The surface this nanobody covers is mostly helical, with a short loop running between helices, and it mixes aromatic and methionine side chains with polar and acidic ones. It belongs to the UPF0342 protein IV68_GL000114 from Weissella. All structures and outcomes here are computed predictions, and none has been measured.

Target sequence: MVNIFDNVNAVATDLRETPQFKNLAEALKQVRANEEANTLFTNFQKAQYALNQAIQSGQEPEEAQMKEWQTIASDMEKFDELKRLMESEQALNQLLTQINNTITQPISELYAQK

Starting nanobody: QVQLVESGGGLVQAGGSLRLSCTASGRTDKIVLFAWFRQAPGKEREFLATVYFPGGFKYYMDSVKGRFTISRDKGKNTVYLQMDSLKPEDTAVYYCTALSDDEGPKRYWGQGTQVTVSS

In silico complex, binder last:
């Protein structure tokens, strides 16, 4: 009997040692060390959460909510720390996509058999 | 005042890939985000992913995270959805949306493109 979760836990442990994970950790540290950037990032996360909830529910966002989000997003471009954070998040997503493709390939092979 | 045209849909076998495109025209300077939704027969429209402006920050629903990638073409009002490891349950009409703030929030929808994943 195979315990798939022993290997899954090993992947999670190895993830911490990847450049993608380490770069994200460093980018977050740099954002947190700059009080203005950190405050802006926190506000962006709150605004993003509210917008995502409205989008998922089918509600139109309120004008004030949109204005707040646009101001925050525009201000975020002024900080190199936040640009590096975005780049690091994208690189990690690409890694996760590669991991998922590898894990699911046997399923794809089953559907490809004739 | 914004027109959205999706393309790239079609028939694909399970485990395959497709890349959807969405091109915006008209009053595109006020667009604040693009998003992808899908609607399977008999189901409600489901949000998938968003790319925000400025800055290009991205958000993915858990159901597609690690399989789908939203991206934007430089210098163009074109957004993409790369779909990998497709499953039959991904069969749906896929819609591009744009949220604009031109005298208040306004959401625009494309006509949709059919994606069919066969087993």
């Amino acid at each position: 009997m195979v315990n798939i979760f022993d290997n899954v836990n090993a992947v999670a442990t190895d993830l911490r040692e990847t450049p993608q994970f380490k770069n994200l950790a460093e980018a977050l540290k740099q954002v947190r060390a700059n009080e203005e950037a950190n405050t802006l990032f926190t506000n962006f996360q709150k605004a993003q959460y509210a917008l995502n909830q409205a989008i998922q529910s089918g509600q139109e966002p309120e004008e004030a909510q949109m204005k707040e989000w646009q101001t925050i997003a525009s201000d975020m471009e002024k900080f190199d720390e936040l640009k590096r954070l975005m780049e690091s998040e994208q690189a990690l997503n690409q890694l996760l996509t590669q991991i998922n493709n590898t894990i699911t390939q046997p399923i794809s092979e089953l559907y490809a058999q004739k | 005042q914004v027109q959205l045209v999706e393309s790239g849909g079609g028939l694909v076998q399970a485990g395959g890939s497709l890349r959807l495109s969405c091109t915006a025209s008209g009053r595109t300077d006020k667009i604040v985000l693009f998003a992808w939704f899908r609607q399977a027969p008999g189901k409600e429209r489901e949000f998938l992913a968003t790319v925000y402006f400025p800055g290009g920050f991205k958000y993915y629903m858990d159901s597609v995270k690690g399989r789908f990638t939203i991206s934007r073409d430089k210098g163009k009002n074109t957004v993409y959805l790369q779909m990998d490891s497709l499953k039959p349950e991904d069969t749906a009409v896929y819609y591009c949306t744009a949220l604009s703030d031109d005298e208040g929030p306004k959401r625009y929808w494309g006509q949709g493109t059919q994606v069919t994943v066969s087993s």

Residues are numbered sequentially along each chain, without an antibody numbering scheme. The starting design, which has no reliable modelled pose, is the first running best.

## Positions 57 and 99

What does Phe57→Glu + Leu99→Pro do to the binder? Predicted affinity is lower. The mutant trades a CDR2 aromatic ring for a charge and constrains the CDR3 backbone. Neither design can be placed reliably, so contacts offer no explanation.

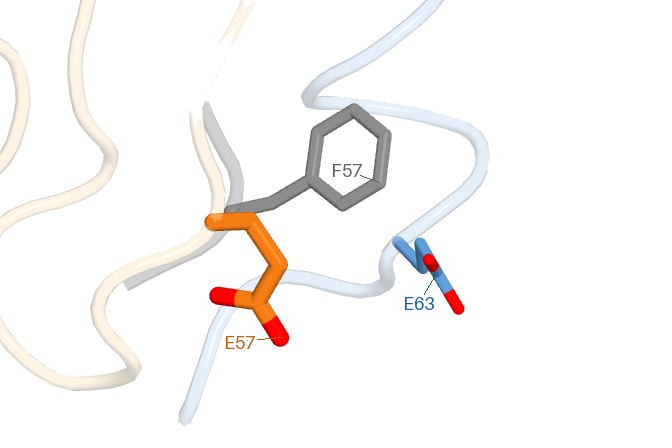
Phe57→Glu near target Glu63, with the old binder laid onto the new pose, the old side chain gray, the new one orange and target residues blue. The close-ups each come from a single predicted structure, whose polar contacts are dashed; the text goes by what most predictions agree on, which may be fewer bonds.

## Position 56

How does Gly56→Asn in CDR2 fare? It raises predicted affinity and becomes the running best. The binder now has a credible pose, yet Asn56 makes no consistent contact with the target. Replacing a flexible glycine may steady the loop.

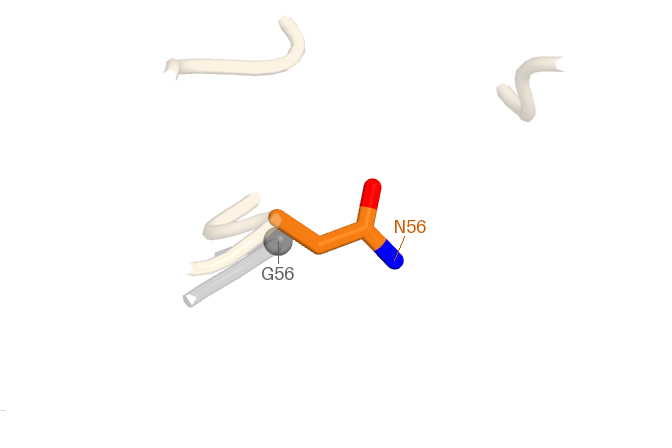
Gly56→Asn, with no target residue close enough to draw.

## Position 55

What happens with Gly55→Thr, next door? Predicted affinity is much lower. The backbone of Gly55 hydrogen-bonds to target Glu77, while the mutant has no dependable pose. A branched side chain may crowd the site or disfavor a turn that glycine adopts easily.

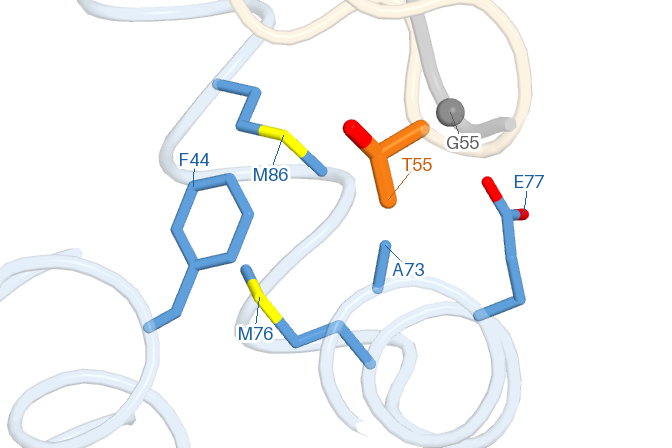
Gly55→Thr among target Phe44, Ala73, Met76, Glu77 and Met86.

## Position 100

Does Ser100→Val in CDR3 matter? Predicted affinity is essentially unchanged, and the running best stays. Serine only grazes target Met66, and valine finds no regular partner. Elsewhere, binder Gln13 and Ser85 lose contacts with target Tyr111 and Asn100, while binder Asp101 escapes the like charge of target Glu63. These shifts may offset one another.

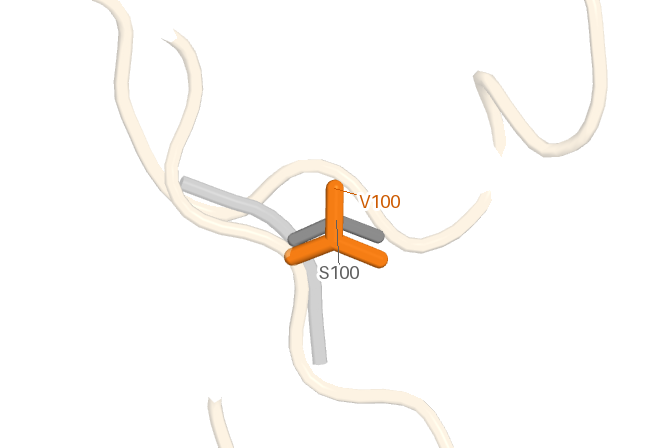
Ser100→Val, with no target residue near enough to show.

## Positions 52 and 105

What follows from Tyr52→Met + Pro105→Phe? The pair lowers predicted affinity. In CDR2, Tyr52 lies against target Gln48, Leu51 and Trp69 and hydrogen-bonds to Asn52. In CDR3, Pro105 rests on target Pro61, Glu63 and Met66. The mutant's pose is uncertain, and the cause could be the lost aromatic ring, the lost proline rigidity or both.

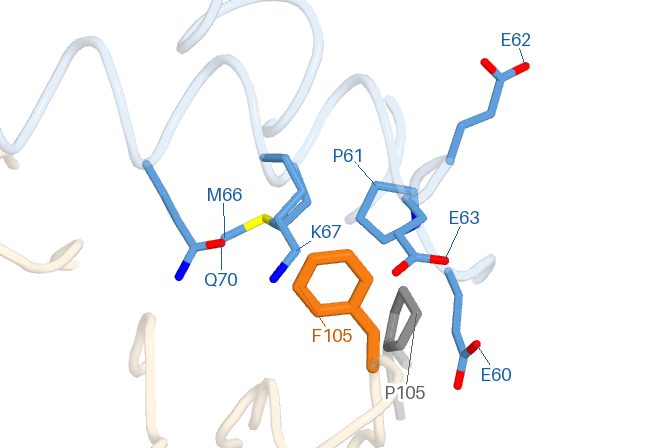
Pro105→Phe beside target Pro61, Glu63 and Met66.

## Positions 52 and 55

How does Tyr52→Ile + Gly55→Ala compare? Predicted affinity falls sharply, and no reliable pose remains. Isoleucine offers neither a flat face for target Trp69 nor a hydrogen bond for target Asn52. Alanine adds a methyl where the binder's backbone meets target Glu77. Either could be responsible.

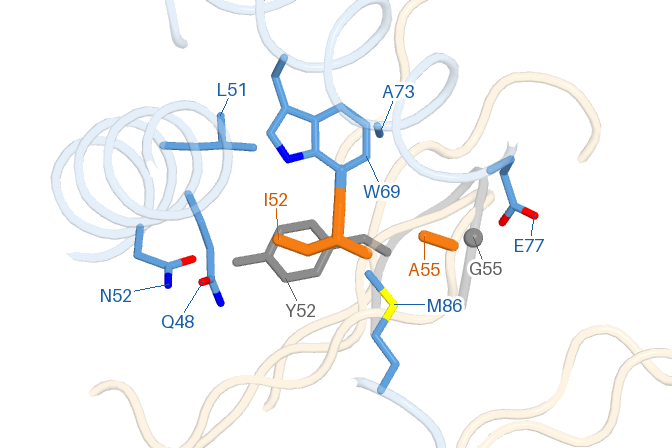
Tyr52→Ile + Gly55→Ala near target Gln48, Leu51, Asn52, Trp69 and Glu77.

## Positions 55 and 107

What is the effect of Gly55→Tyr + Arg107→Val? The mutant has far lower predicted affinity. Arg107 in CDR3 hydrogen-bonds to the backbone of target Gln59, and its own backbone bonds to Glu60. Valine cannot make the side-chain bond, and tyrosine brings bulk to the glycine site. With the pose unresolved, their contributions cannot be separated.

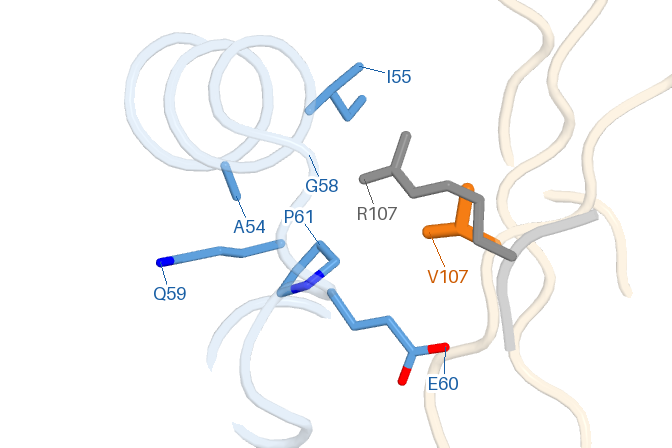
Arg107→Val beside target Ile55, Gly58, Gln59 and Glu60.

## Position 52

What about Tyr52→Phe alone? Predicted affinity is lower, and the pose becomes uncertain. The ring that meets target Gln48, Leu51 and Trp69 survives, but the hydroxyl is gone. In this background, the hydrogen bond to target Asn52 probably helps hold the binder in place.

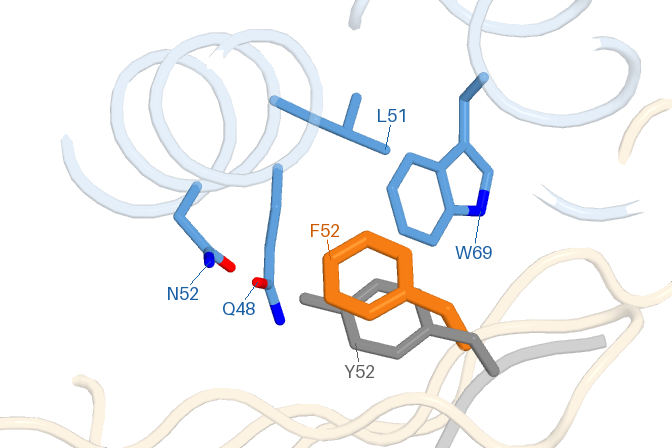
Tyr52→Phe with target Gln48, Leu51, Asn52 and Trp69.

## Positions 55 and 58

Where does Gly55→Arg + Lys58→Glu leave the binder? Its predicted affinity is much lower, with no trustworthy pose. Arginine might seem a match for target Glu77, but the existing bond there uses the binder's backbone. Lys58 in CDR2 only brushes target Gln48 and Gln90. Its charge reversal may contribute, although every mutant lacking Gly55 has suffered a similar drop.

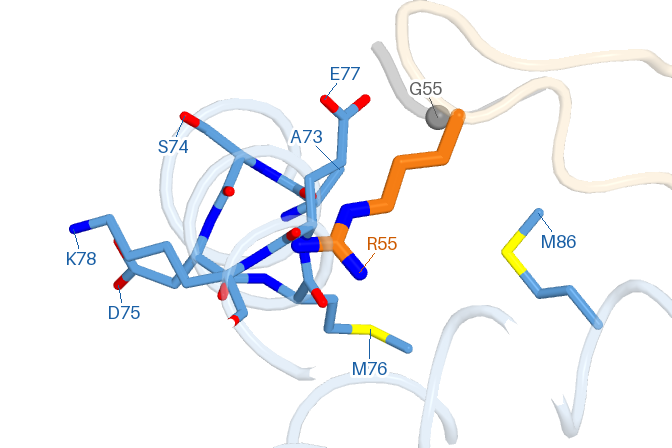
Gly55→Arg, laid onto the earlier design's pose, near target Ala73, Met76, Glu77 and Met86.

## Position 106

How does the binder respond to Lys106→Asn in CDR3? Predicted affinity goes down, and the pose is no longer well defined. Lysine makes only glancing contact with target Glu60, but its positive charge may suit this acidic stretch even without close packing.

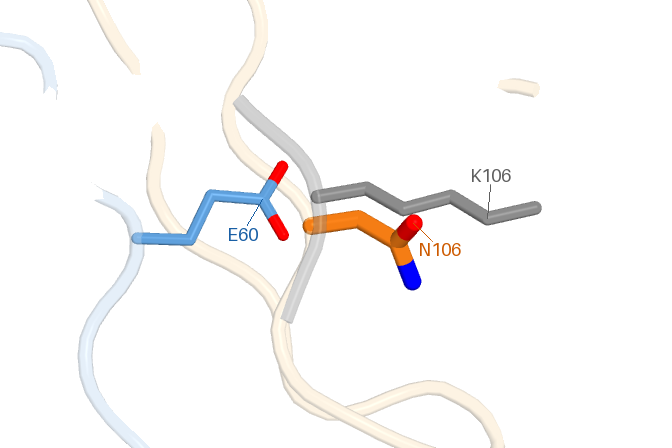
Lys106→Asn near target Glu60.

## Another residue at 106

And what does Lys106→Tyr give? Predicted affinity is far lower, again without a convincing pose. Like asparagine, tyrosine removes the charge near target Glu60. Its rigid bulk may add a further cost, though the contacts do not explain the larger drop.

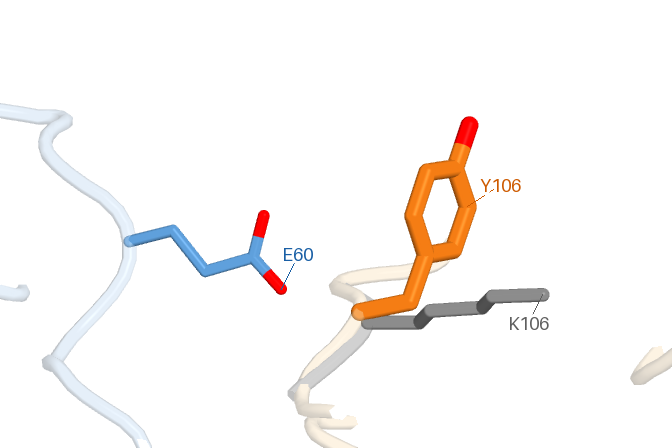
Lys106→Tyr near target Glu60.

## Positions 32 and 57

What comes of Val32→Leu + Phe57→Leu? A large fall in predicted affinity results, and the pose is lost. Val32 in CDR1 touches target Met66 and Gln70, while Phe57 nestles among target Phe44, Ala73, Met76 and Met86. Both sites stay hydrophobic, so shape may be the issue: leucine could be too long at 32 or a poor stand-in for the ring at 57.

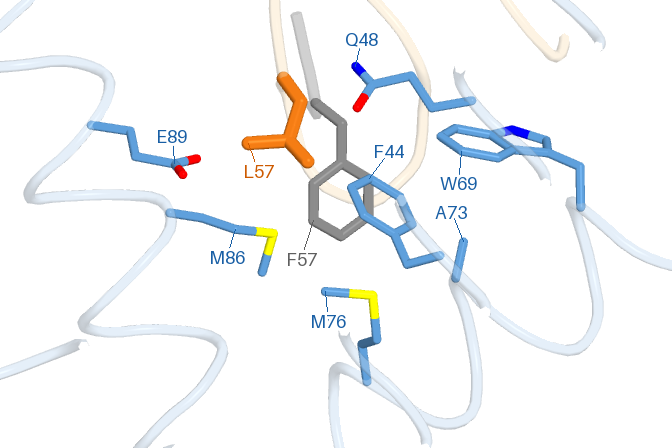
Phe57→Leu among target Phe44, Ala73, Met76 and Met86.

## Position 54

What does Pro54→Ile in CDR2 change? Predicted affinity is much higher, making this the running best. Proline sits against target Ala73 and Ser74, whereas isoleucine keeps Ala73 and reaches Trp69 and Gln70. The larger hydrophobic side chain probably fills this helix face better.

The interface also adjusts. Binder Tyr52 gains a hydrogen bond to target Gln48, binder Thr50 meets target Ile55, and framework Phe37 moves from target Ile55 to Gly58. Binder Val32 and Gln13 lose touch with target Gln70 and Tyr111, respectively.

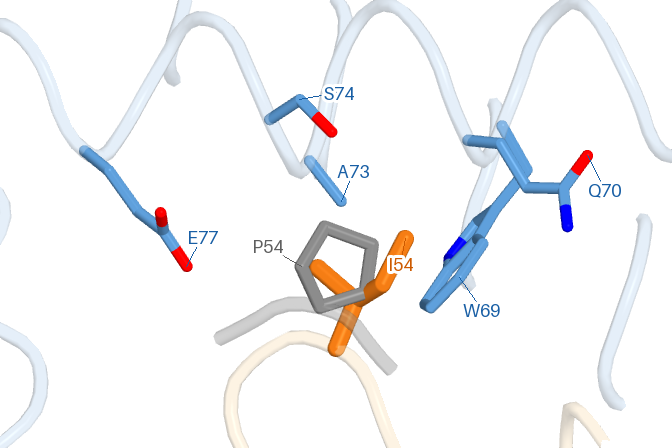
Pro54→Ile with target Trp69, Gln70, Ala73 and Ser74.

## Another residue at 54

How does Ile54→Ala perform? Predicted affinity drops steeply. Alanine only skims target Trp69 and Ala73, and binder Tyr52 loses its packing and hydrogen bond with target Gln48. New contacts, including a salt bridge from binder Asp101 to target Lys67, do not compensate. Together with the proline result, this suggests that position 54 needs hydrophobic reach.

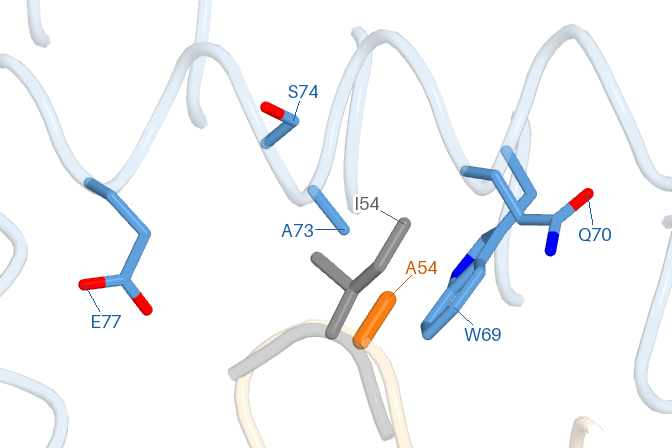
Ile54→Ala with target Trp69, Gln70 and Ala73.

## Position 104

What is the result of Gly104→Ala in CDR3? Predicted affinity is much lower. Glycine has only a faint contact with target Glu63, and alanine has no lasting one. Binder Phe37 comes away from target Gln56 and Gly58, and binder Thr50 from target Ile55, while binder Phe47, Met61 and Arg107 pick up contacts. Such scattered changes suggest that the methyl alters the loop's shape and the way the binder sits.

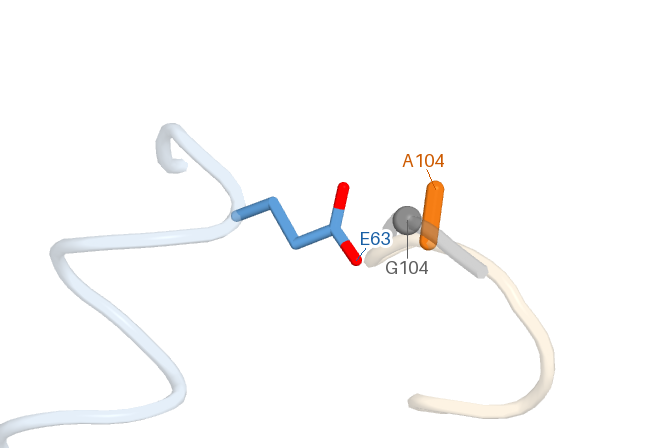
Gly104→Ala near target Glu63.

## Positions 52 and 57

What does Tyr52→Phe + Phe57→Tyr bring? Predicted affinity is higher, and the mutant becomes the running best. Tyr57 keeps the ring contacts with target Phe44 and Met86, and now also touches and hydrogen-bonds to Glu89. Phe52 gives up the hydrogen bonds to target Gln48 and Asn52 but lies against both, as well as Leu51 and Trp69.

Binder Thr50 now hydrogen-bonds to target Asn52, perhaps covering for the missing hydroxyl. Binder Ile54 and Val32 gain contacts with target Phe44 and Trp69, respectively, while binder Tyr59 leaves target Gln56. Tyr52→Phe alone lowered predicted affinity earlier, which makes Tyr57 a tempting explanation. That mutant still had Pro54, however, so neither substitution is isolated here.

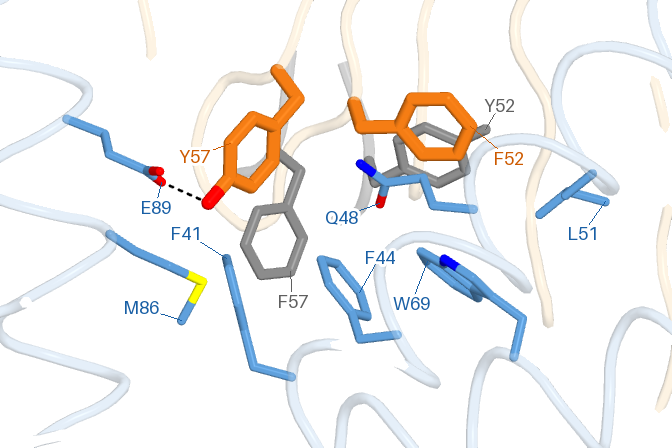
Tyr52→Phe + Phe57→Tyr among target Phe44, Gln48, Leu51, Trp69, Met86 and Glu89.

## What the target favors

The best design overall carries Tyr52→Phe + Pro54→Ile + Gly56→Asn + Phe57→Tyr. Its predicted affinity is far higher than that of the start, and its modelled interface is moderately confident.

Final nanobody: QVQLVESGGGLVQAGGSLRLSCTASGRTDKIVLFAWFRQAPGKEREFLATVFFIGNYKYYMDSVKGRFTISRDKGKNTVYLQMDSLKPEDTAVYYCTALSDDEGPKRYWGQGTQVTVSS

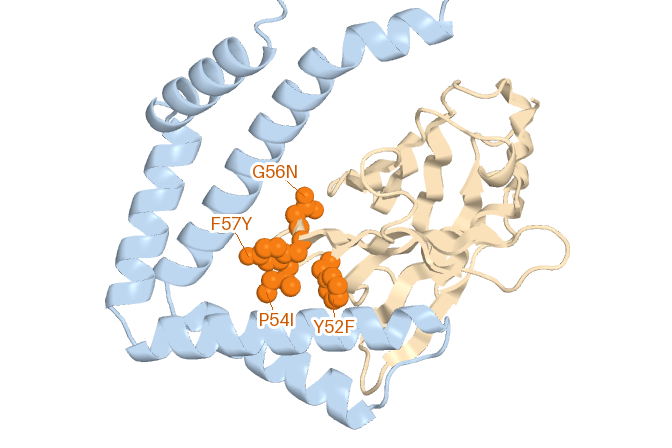
The final complex, with the target pale blue, the binder pale orange and the side chains that differ from the start as orange spheres.

The predictions favor a CDR2 that covers the target's hydrophobic patch. This means an aromatic ring at binder position 52 against target Leu51 and Trp69, a sizeable hydrophobic residue such as Ile54 against target Phe44, Trp69 and Ala73, and a ring at 57 against target Phe44 and Met86, where tyrosine can also bond to Glu89. A hydrogen-bond partner for target Asn52 appears useful, whether Tyr52 or Thr50 supplies it. Asparagine is preferred to glycine at binder position 56, and in the final model both it and the backbone of Gly55 meet target Gln90.

In CDR3, Leu99 and Pro105 cover target Pro61 and Met66, and Arg107 hydrogen-bonds along target Ile55 to Glu60, though none of these was changed alone. The binder's framework residues Phe37, Phe47 and Trp109 add packing around target Gln56 and Gly58.

The predictions argue against adding side chains at binder Gly55 or Gly104, shrinking Ile54, or replacing Lys106 with a neutral residue. Mutants with a non-aromatic residue at 52 or 57 also have lower predicted affinity, although each carries a second substitution.